Tuning a minibinder against a HIRAN domain

A phenylalanine on a short stretch of helix was the landmark of this site, flanked by arginines, lysines and proline-containing loops. The target was a HIRAN domain-containing protein from Robiginitomaculum sp., possibly just one domain of it, and the binder was a 63-residue miniprotein. Nothing here was made or tested in a lab: the structures and outcomes were all computed.

Target sequence: MKMSEHTENPQHSARIRDNKVRVAGLNFRIDNFNAFIEEAKKLEMGRDTIGLRLIQDTDNDYDPNAIKVMGYTKTKDGPSLSSSFHIGFLPKMIASKLKDDGLKAVQLFAELTDLVDKPPKAILDLYKI

Starting binder: MNYDEYDYSDEELLEIVMGDLEYAPNKEERKELQEILIRILRKMGEEPLVYDPKTRKFIPLNQ

Here is the predicted structure of the unmutated complex.
Amino acid sequence: MKMSEHTENPQHSARIRDNKVRVAGLNFRIDNFNAFIEEAKKLEMGRDTIGLRLIQDTDNDYDPNAIKVMGYTKTKDGPSLSSSFHIGFLPKMIASKLKDDGLKAVQLFAELTDLVDKPPKAILDLYKI
Amino acid sequence: MNYDEYDYSDEELLEIVMGDLEYAPNKEERKELQEILIRILRKMGEEPLVYDPKTRKFIPLNQ
């Protein structure tokens, strides 16, 4: 097996946690969501990165298990050209299930599978790394 | 928020409203969403639920 030909995440499909996950609370962060979409429109897929990152929200007074979903962009021209937008959260049921399984955001990968501005929607598939 | 602006299916609207309830920024937004949640669930023939922000759970409206 050659590692260069195996571009798959070592967390292959048998380790998917959830699919077609809608980002929750997006409507209350619509300005950030719109900024993410506008930034994504400036980028070239294949050269640049448009995706999601998950951040453990340890400062959330309402839900200490909350996992933030960040829209993320990066140009291949350098690290100073990255942007991050807090567009919402993983649904509570998913975040609670992850806590019950002892999983933190750093152990997870979120693949953006659908990004729509009207109606506003971001969908992801969730993997365990 | 105008949840009637788009032509959502009942199932899709339920998902959106439950997710927004979990992360609503204040009591006023939560109250509005709570009324919508009850309406959707009754329309779908499901038991109406209330979001309890202290326990962070959806519980039956009539226990």

In the starting model, that phenylalanine, target F28, touched binder M1, D20, A24, P25, E29 and L33. The binder's first helix ran past target R22 and placed Y23 against target A24 and F89. Each variant below mutated the parent, meaning the best binder up to that point.

1. D20→N was predicted to underperform the parent. In the binder's first helix, D20 had hydrogen-bonded to target N27 and the backbone of G25. Asparagine kept both bonds and the contact with target F28, but stopped packing on N27. A charged carboxylate probably accepted hydrogen bonds here more strongly than a neutral amide could.

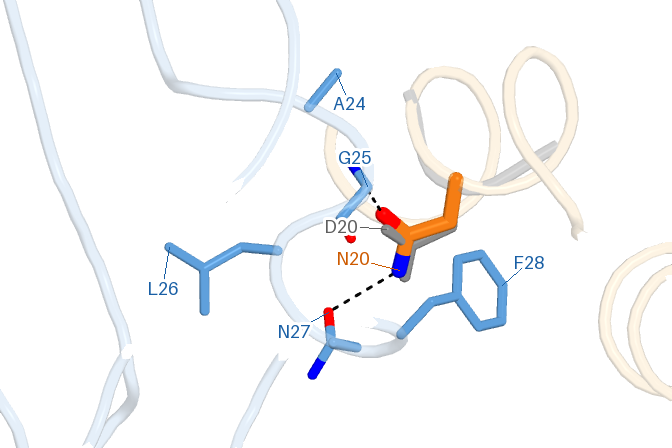
D20→N beside target G25, N27 and F28, with the old side chain gray, the new one orange and target residues blue. Here and below, any dashes link polar atoms that lie close in one sampled model; the text follows the consensus of the predictions, so the two can differ.

2. So here's the deal with Y6→L + E15→D: it was predicted to bind worse. The ring of Y6, in the binder's opening loop, had covered target K118, P119 and P120, whereas leucine reached only P120. At helix position 15, aspartate kept the salt bridge to target R22 but lost the packing. New contacts elsewhere, including a bridge from binder E12 to target K121, apparently did not compensate, and either mutation could have been responsible.

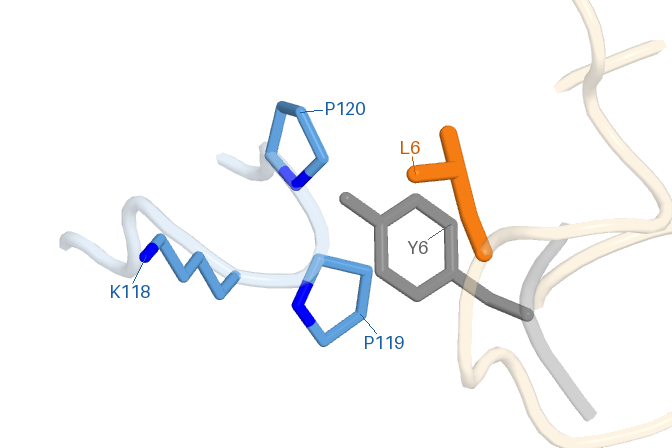
Y6→L beside target K118, P119 and P120.

3. If I had to sum up the prediction for E12→D + E15→N in a word, it'd be worse. Both binder glutamates had packed on target R22 and formed salt bridges with it. D12 kept only its bridge, and N15 made no lasting target contact. Binder R56 also ended up near the like charge of target K92. This variant alone could not separate the two mutations.

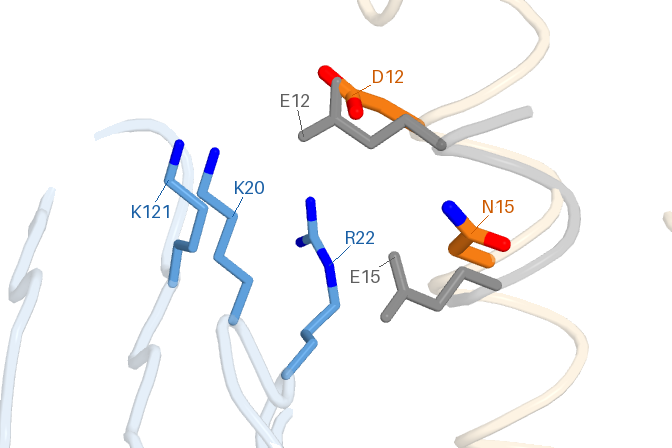
E12→D + E15→N near target K20, R22 and K121.

4. E15→Q + I16→G fell short of the parent in the prediction. Both first-helix positions had rested against target R22, and both now only grazed it. Binder E12 also left R22 and paired with target K121, so the arginine lost its whole cluster of partners. The missing charge, the missing hydrophobic side chain and glycine's poor fit in helices could all have contributed.

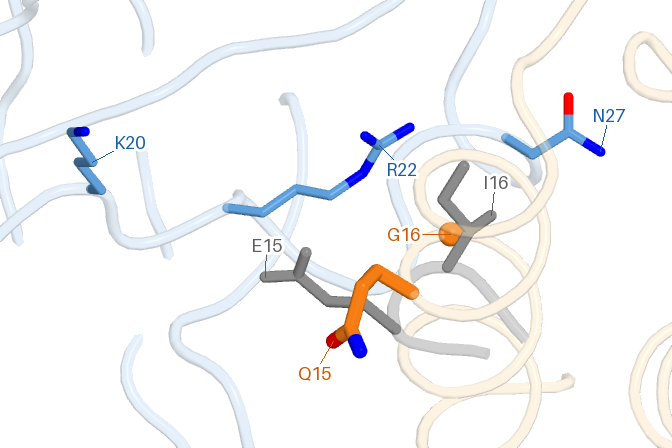
E15→Q + I16→G near target K20, R22 and N27.

5. The deal with A24→P was that predicted binding stayed about the same. In the loop after the binder's first helix, alanine had touched target F28, while proline met target Y62. The backbone of binder Y23 gained a hydrogen bond to target R29, and binder D20 lost its bond to target G25. The exchanges seemed to cancel, and the parent was kept.

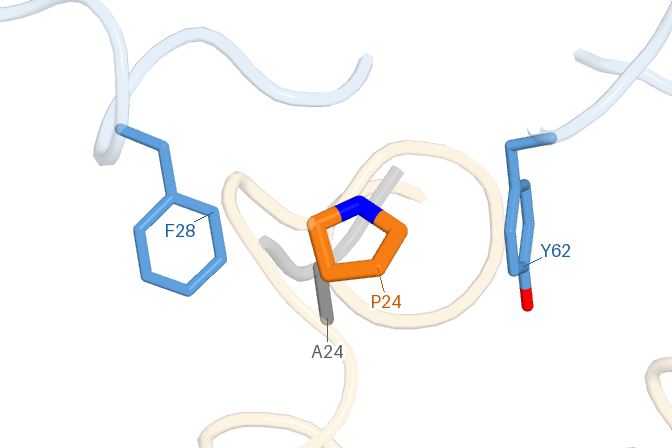
A24→P with target F28 and Y62.

6. In a word, the prediction for E12→D was neutral. The shorter acid gave up packing on target R22 but held the salt bridge, which suggested that charge mattered more than length at binder position 12. It also made E15→N the likelier culprit in variant 3. The parent stayed unchanged.

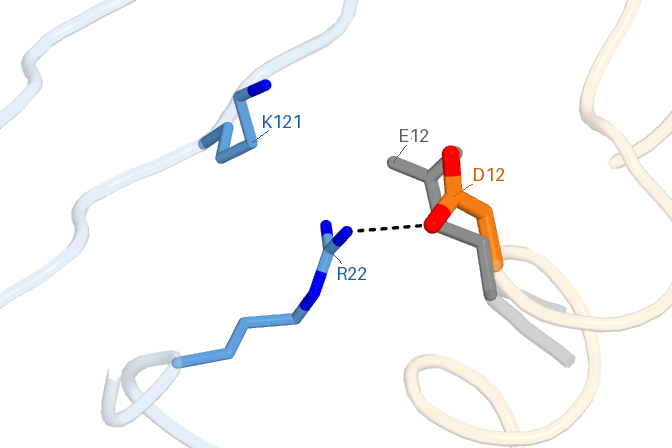
E12→D beside target R22 and K121.

7. P25→W was computed to underperform the parent. The binder's loop proline had sat against target F28, but tryptophan lay against target N60, Y62 and F89 instead. Binder E22 also lost its hydrogen bond to the backbone of target K92. Touching more residues apparently did not repay those losses, and the loop may have missed proline's stiffness.

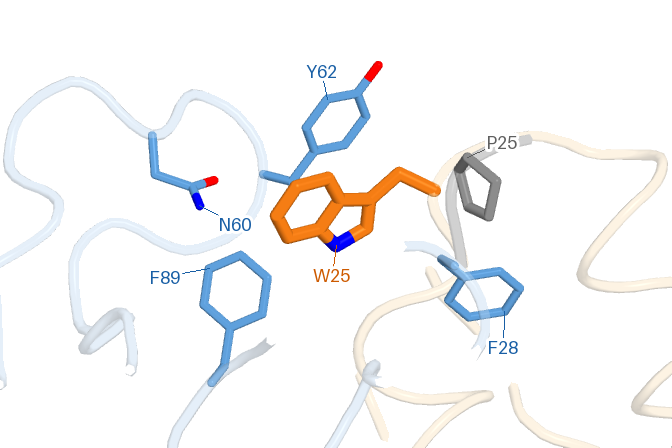
P25→W among target F28, N60, Y62 and F89.

8. Here's the deal with E15→L: the model had it binding worse. Leucine could not replace the salt bridge to target R22 and hardly reached that residue, and binder E12 stopped packing there too. Together with the aspartate, asparagine and glutamine variants, this suggested that position 15 needed both the charge and the reach of glutamate.

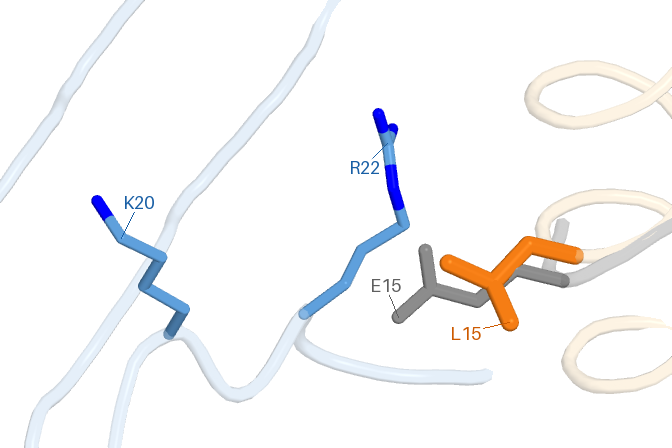
E15→L near target K20 and R22.

9. Summing up the prediction for E12→Q took two words: far worse. Glutamine was nearly the same shape as the glutamate that had bridged to target R22, yet the binder could no longer be placed reliably, so no new contacts could be read. Since aspartate had been tolerated, the lost negative charge was the likely cause.

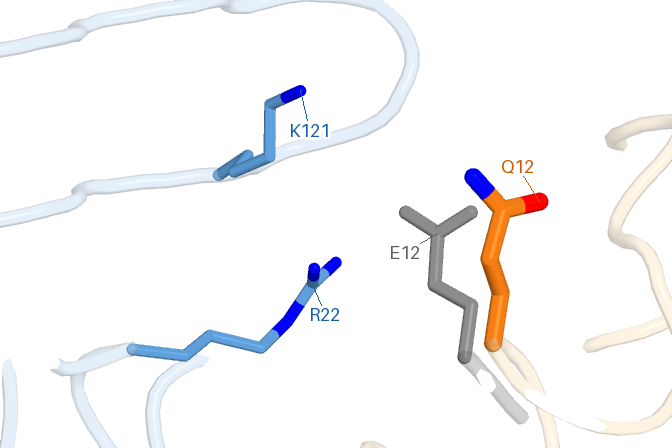
E12→Q with target R22 and K121.

10. N26→S was predicted to outperform the parent. Neither residue at this binder loop position made a persistent contact with the target, so the contacts did not explain the gain. Serine often caps the start of a helix and might have steadied the binder's second one, but that was only a guess. This variant became the parent.

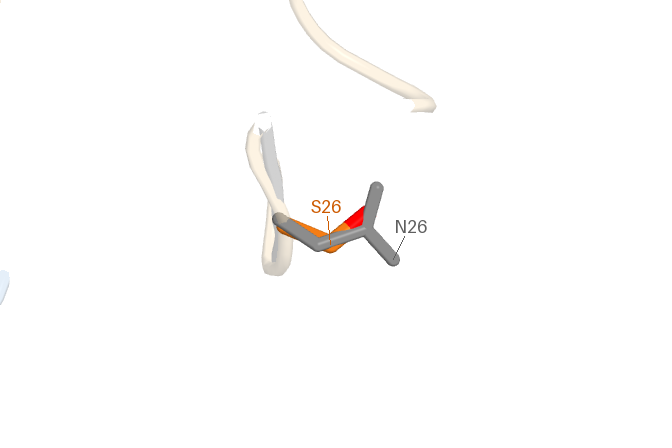
N26→S, with no target residue close enough to be drawn.

11. As for Y8→A + E12→L, it was expected to bind far worse. The pair removed a binder loop ring that had rested on target P119 and the acid that had paired with target R22, and no trustworthy complex emerged. That fitted the apparent need for charge at position 12, though the alanine's share was unknown.

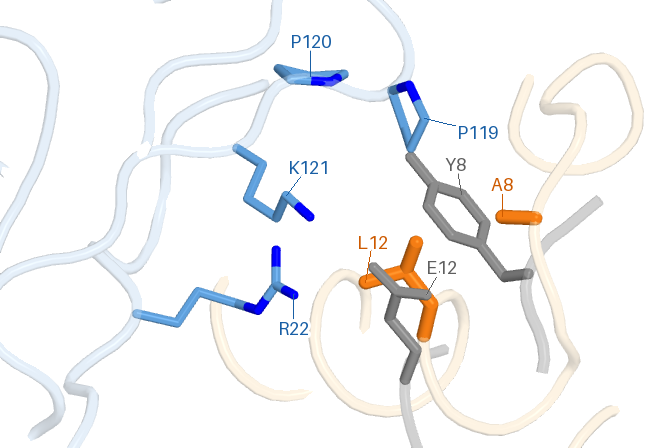
Y8→A + E12→L with target R22, P119, P120 and K121.

12. My one word for the R56→M prediction would be better. On the binder's second strand, arginine had formed a salt bridge with target D63 and touched P64, but it also sat near the positive charge of target K92. Methionine gave up the bridge and P64 while still packing on D63 and K92. Binder G19 gained a backbone hydrogen bond to target G25, and binder Y23 settled against K92. Relieving the repulsion probably outweighed the lost bridge, and M56 was carried forward.

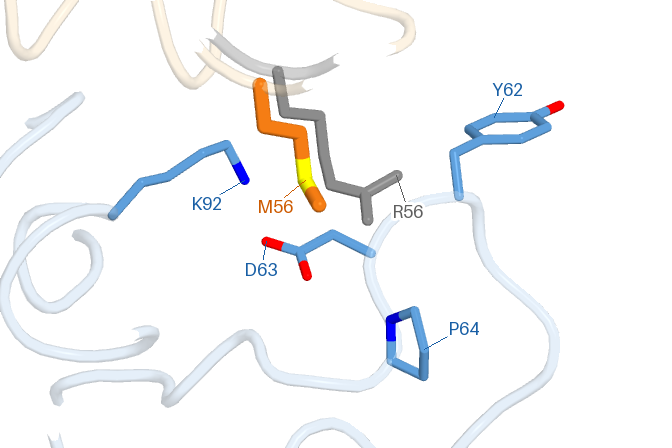
R56→M among target Y62, D63, P64 and K92.

13. A24→P, now on the parent carrying S26 and M56, was predicted to underperform it. Alanine had packed on target F28, whereas proline only brushed the ring and picked up no other partner. Unlike in variant 5, nothing seemed to offset the weakened contact.

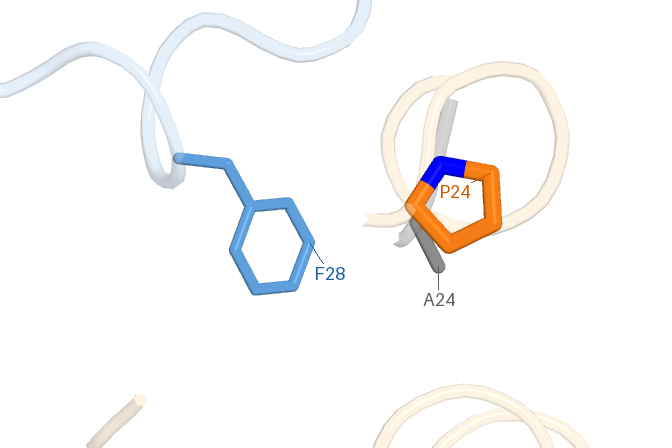
A24→P beside target F28.

14. So here's the deal with E29→A + L33→E: it was predicted to bind better. Both positions in the binder's second helix touched target F28 before and after. The new contacts were elsewhere, as binder D20 gained hydrogen bonds to the backbones of target L26 and N27, and the backbone of binder Y23 bonded to target R29. The pair may have let the binder seat more closely, though neither mutation was tried alone. Both joined the parent.

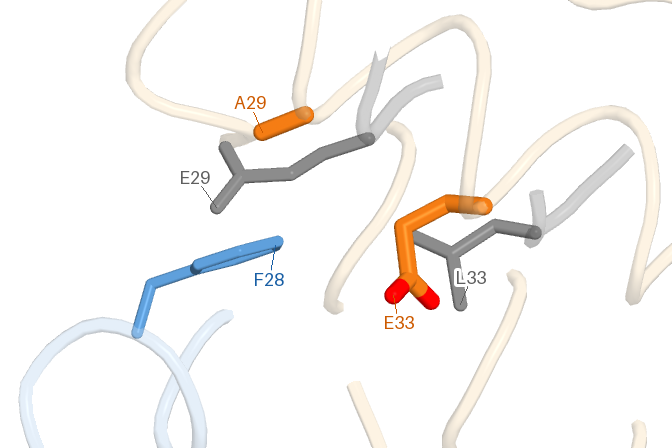
E29→A + L33→E around target F28.

15. On this newest parent, I'd sum up the prediction for A24→P as far worse. Proline again traded target F28 for Y62, while binder Y3 met target N27 and binder Y23 met target A66. Those contacts did not account for so large a drop. The same mutation had gone from neutral to costly as the parent changed, perhaps because the adjusted fit left less room for a constrained backbone.

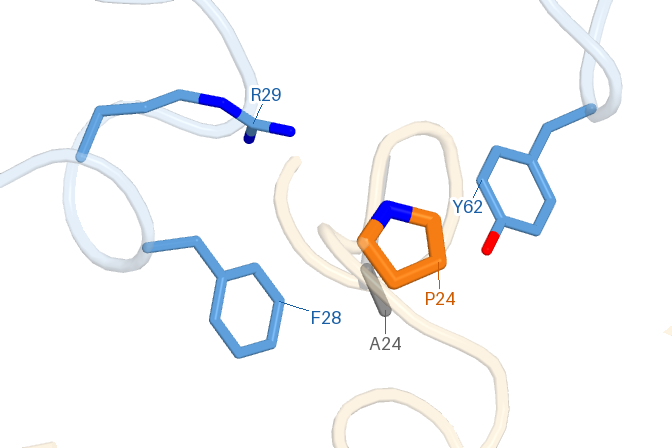
A24→P with target F28, R29 and Y62.

16. A24→P + I36→E fell far below the parent in the prediction, and the model found no convincing way to dock it. Binder A24 had touched target F28, while I36, in the second helix, had no regular target contact. A charge there might have disturbed the binder's own fold, but proline alone had already been very costly, so the effect of I36→E remained unclear.

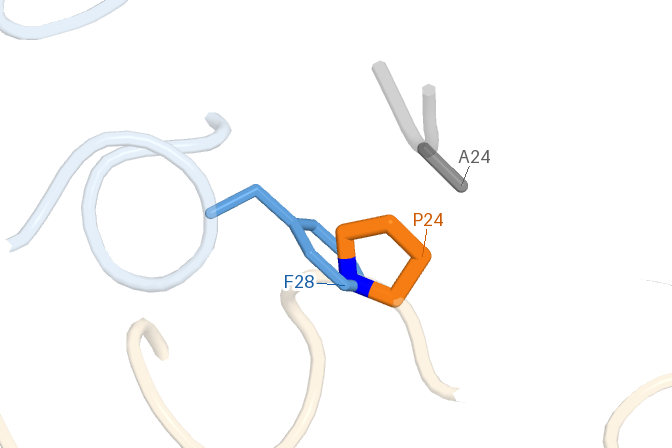
A24→P beside target F28, with the variant laid onto the earlier design's pose.

17. The story with Y3→F was that modelled binding stayed about the same. Tyrosine in the binder's opening loop had only skimmed target N27, and phenylalanine packed on it. Binder Y23 gained contact with target P91, but binder D20 lost its bond to the backbone of target L26. The hydroxyl looked dispensable, and the parent kept Y3.

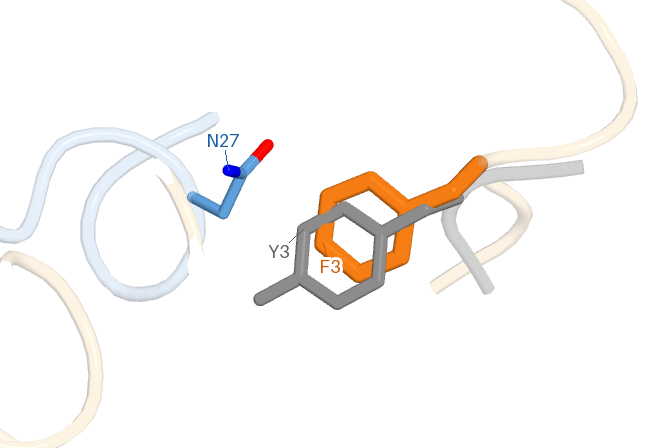
Y3→F beside target N27.

18. In a word, E22→H was predicted to be worse. Glutamate in the binder's first helix had packed on target K92 and hydrogen-bonded to its backbone. Histidine kept the packing but bonded to target D63 instead. Binder G19 and D20 also lost their bonds to the backbone of target G25, L26 and N27, which suggested that switching partners had nudged the helix out of place.

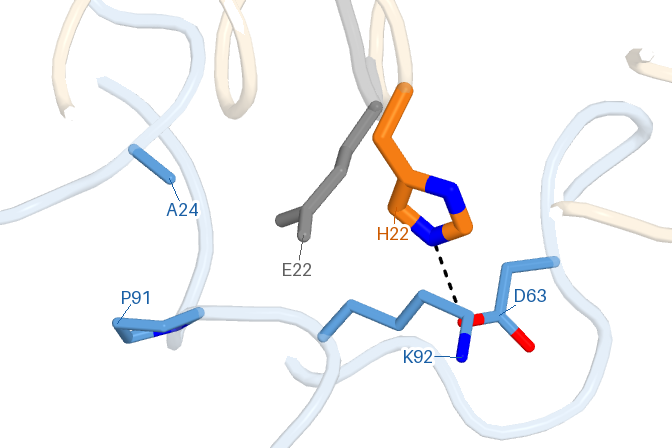
E22→H near target A24, D63, P91 and K92.

19. Y8→F was computed to underperform the parent. Either ring at this binder loop position packed on target P119, but binder M1 moved from target F28 to P120. The hydrogen bonds from binder G19 to target G25 and from binder D20 to target L26 also disappeared. The tyrosine hydroxyl may have helped position the loop, although its own contacts did not show how.

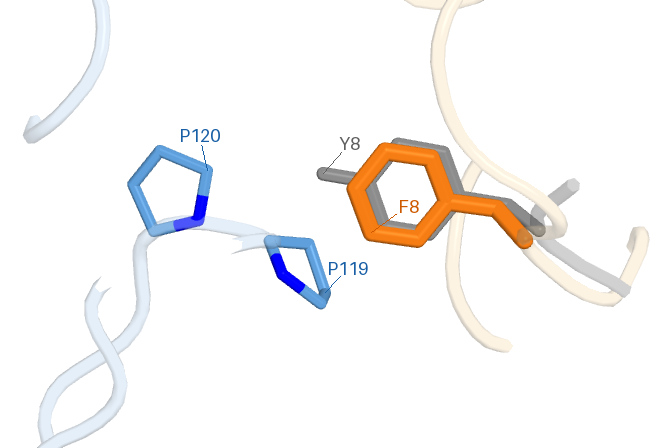
Y8→F beside target P119 and P120.

The best design overall was variant 14, carrying N26→S + E29→A + L33→E + R56→M. It was predicted to bind far better than the starting design, with a confidently modelled interface.

Final binder: MNYDEYDYSDEELLEIVMGDLEYAPSKEARKEEQEILIRILRKMGEEPLVYDPKTMKFIPLNQ

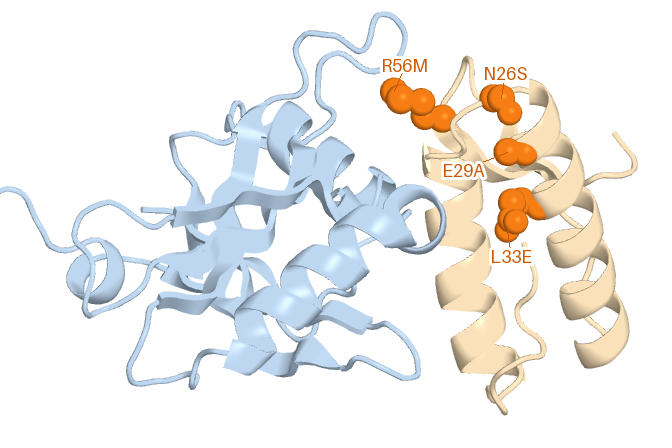
The whole final complex, with the target pale blue, the binder pale orange and the side chains that differ from the start shown as orange spheres.

So what did this target want? The predictions favored acids facing target R22: glutamate or aspartate at binder position 12 and glutamate at 15, with I16 packed alongside. They favored aspartate at binder position 20 for hydrogen bonds to target L26 and N27, and glutamate at 22 for the backbone of target K92. Beside that lysine, neutral methionine at binder position 56 was preferred to arginine.

Around target F28, the predictions favored compact A24 and P25 in the binder's loop, plus the A29 and E33 pair, with S26 helping away from the interface. Binder Y6 and Y8 covered the target's P119 and P120 loop, and position 8 did better with its hydroxyl. Binder Y23 lay on target A24, F89 and K92, but was never mutated. The things to avoid, going by the predictions, were neutralizing the acids at binder positions 12, 15 and 20, putting a positive charge near target K92, and placing histidine at 22, tryptophan at 25 or, in the improved binder, proline at 24.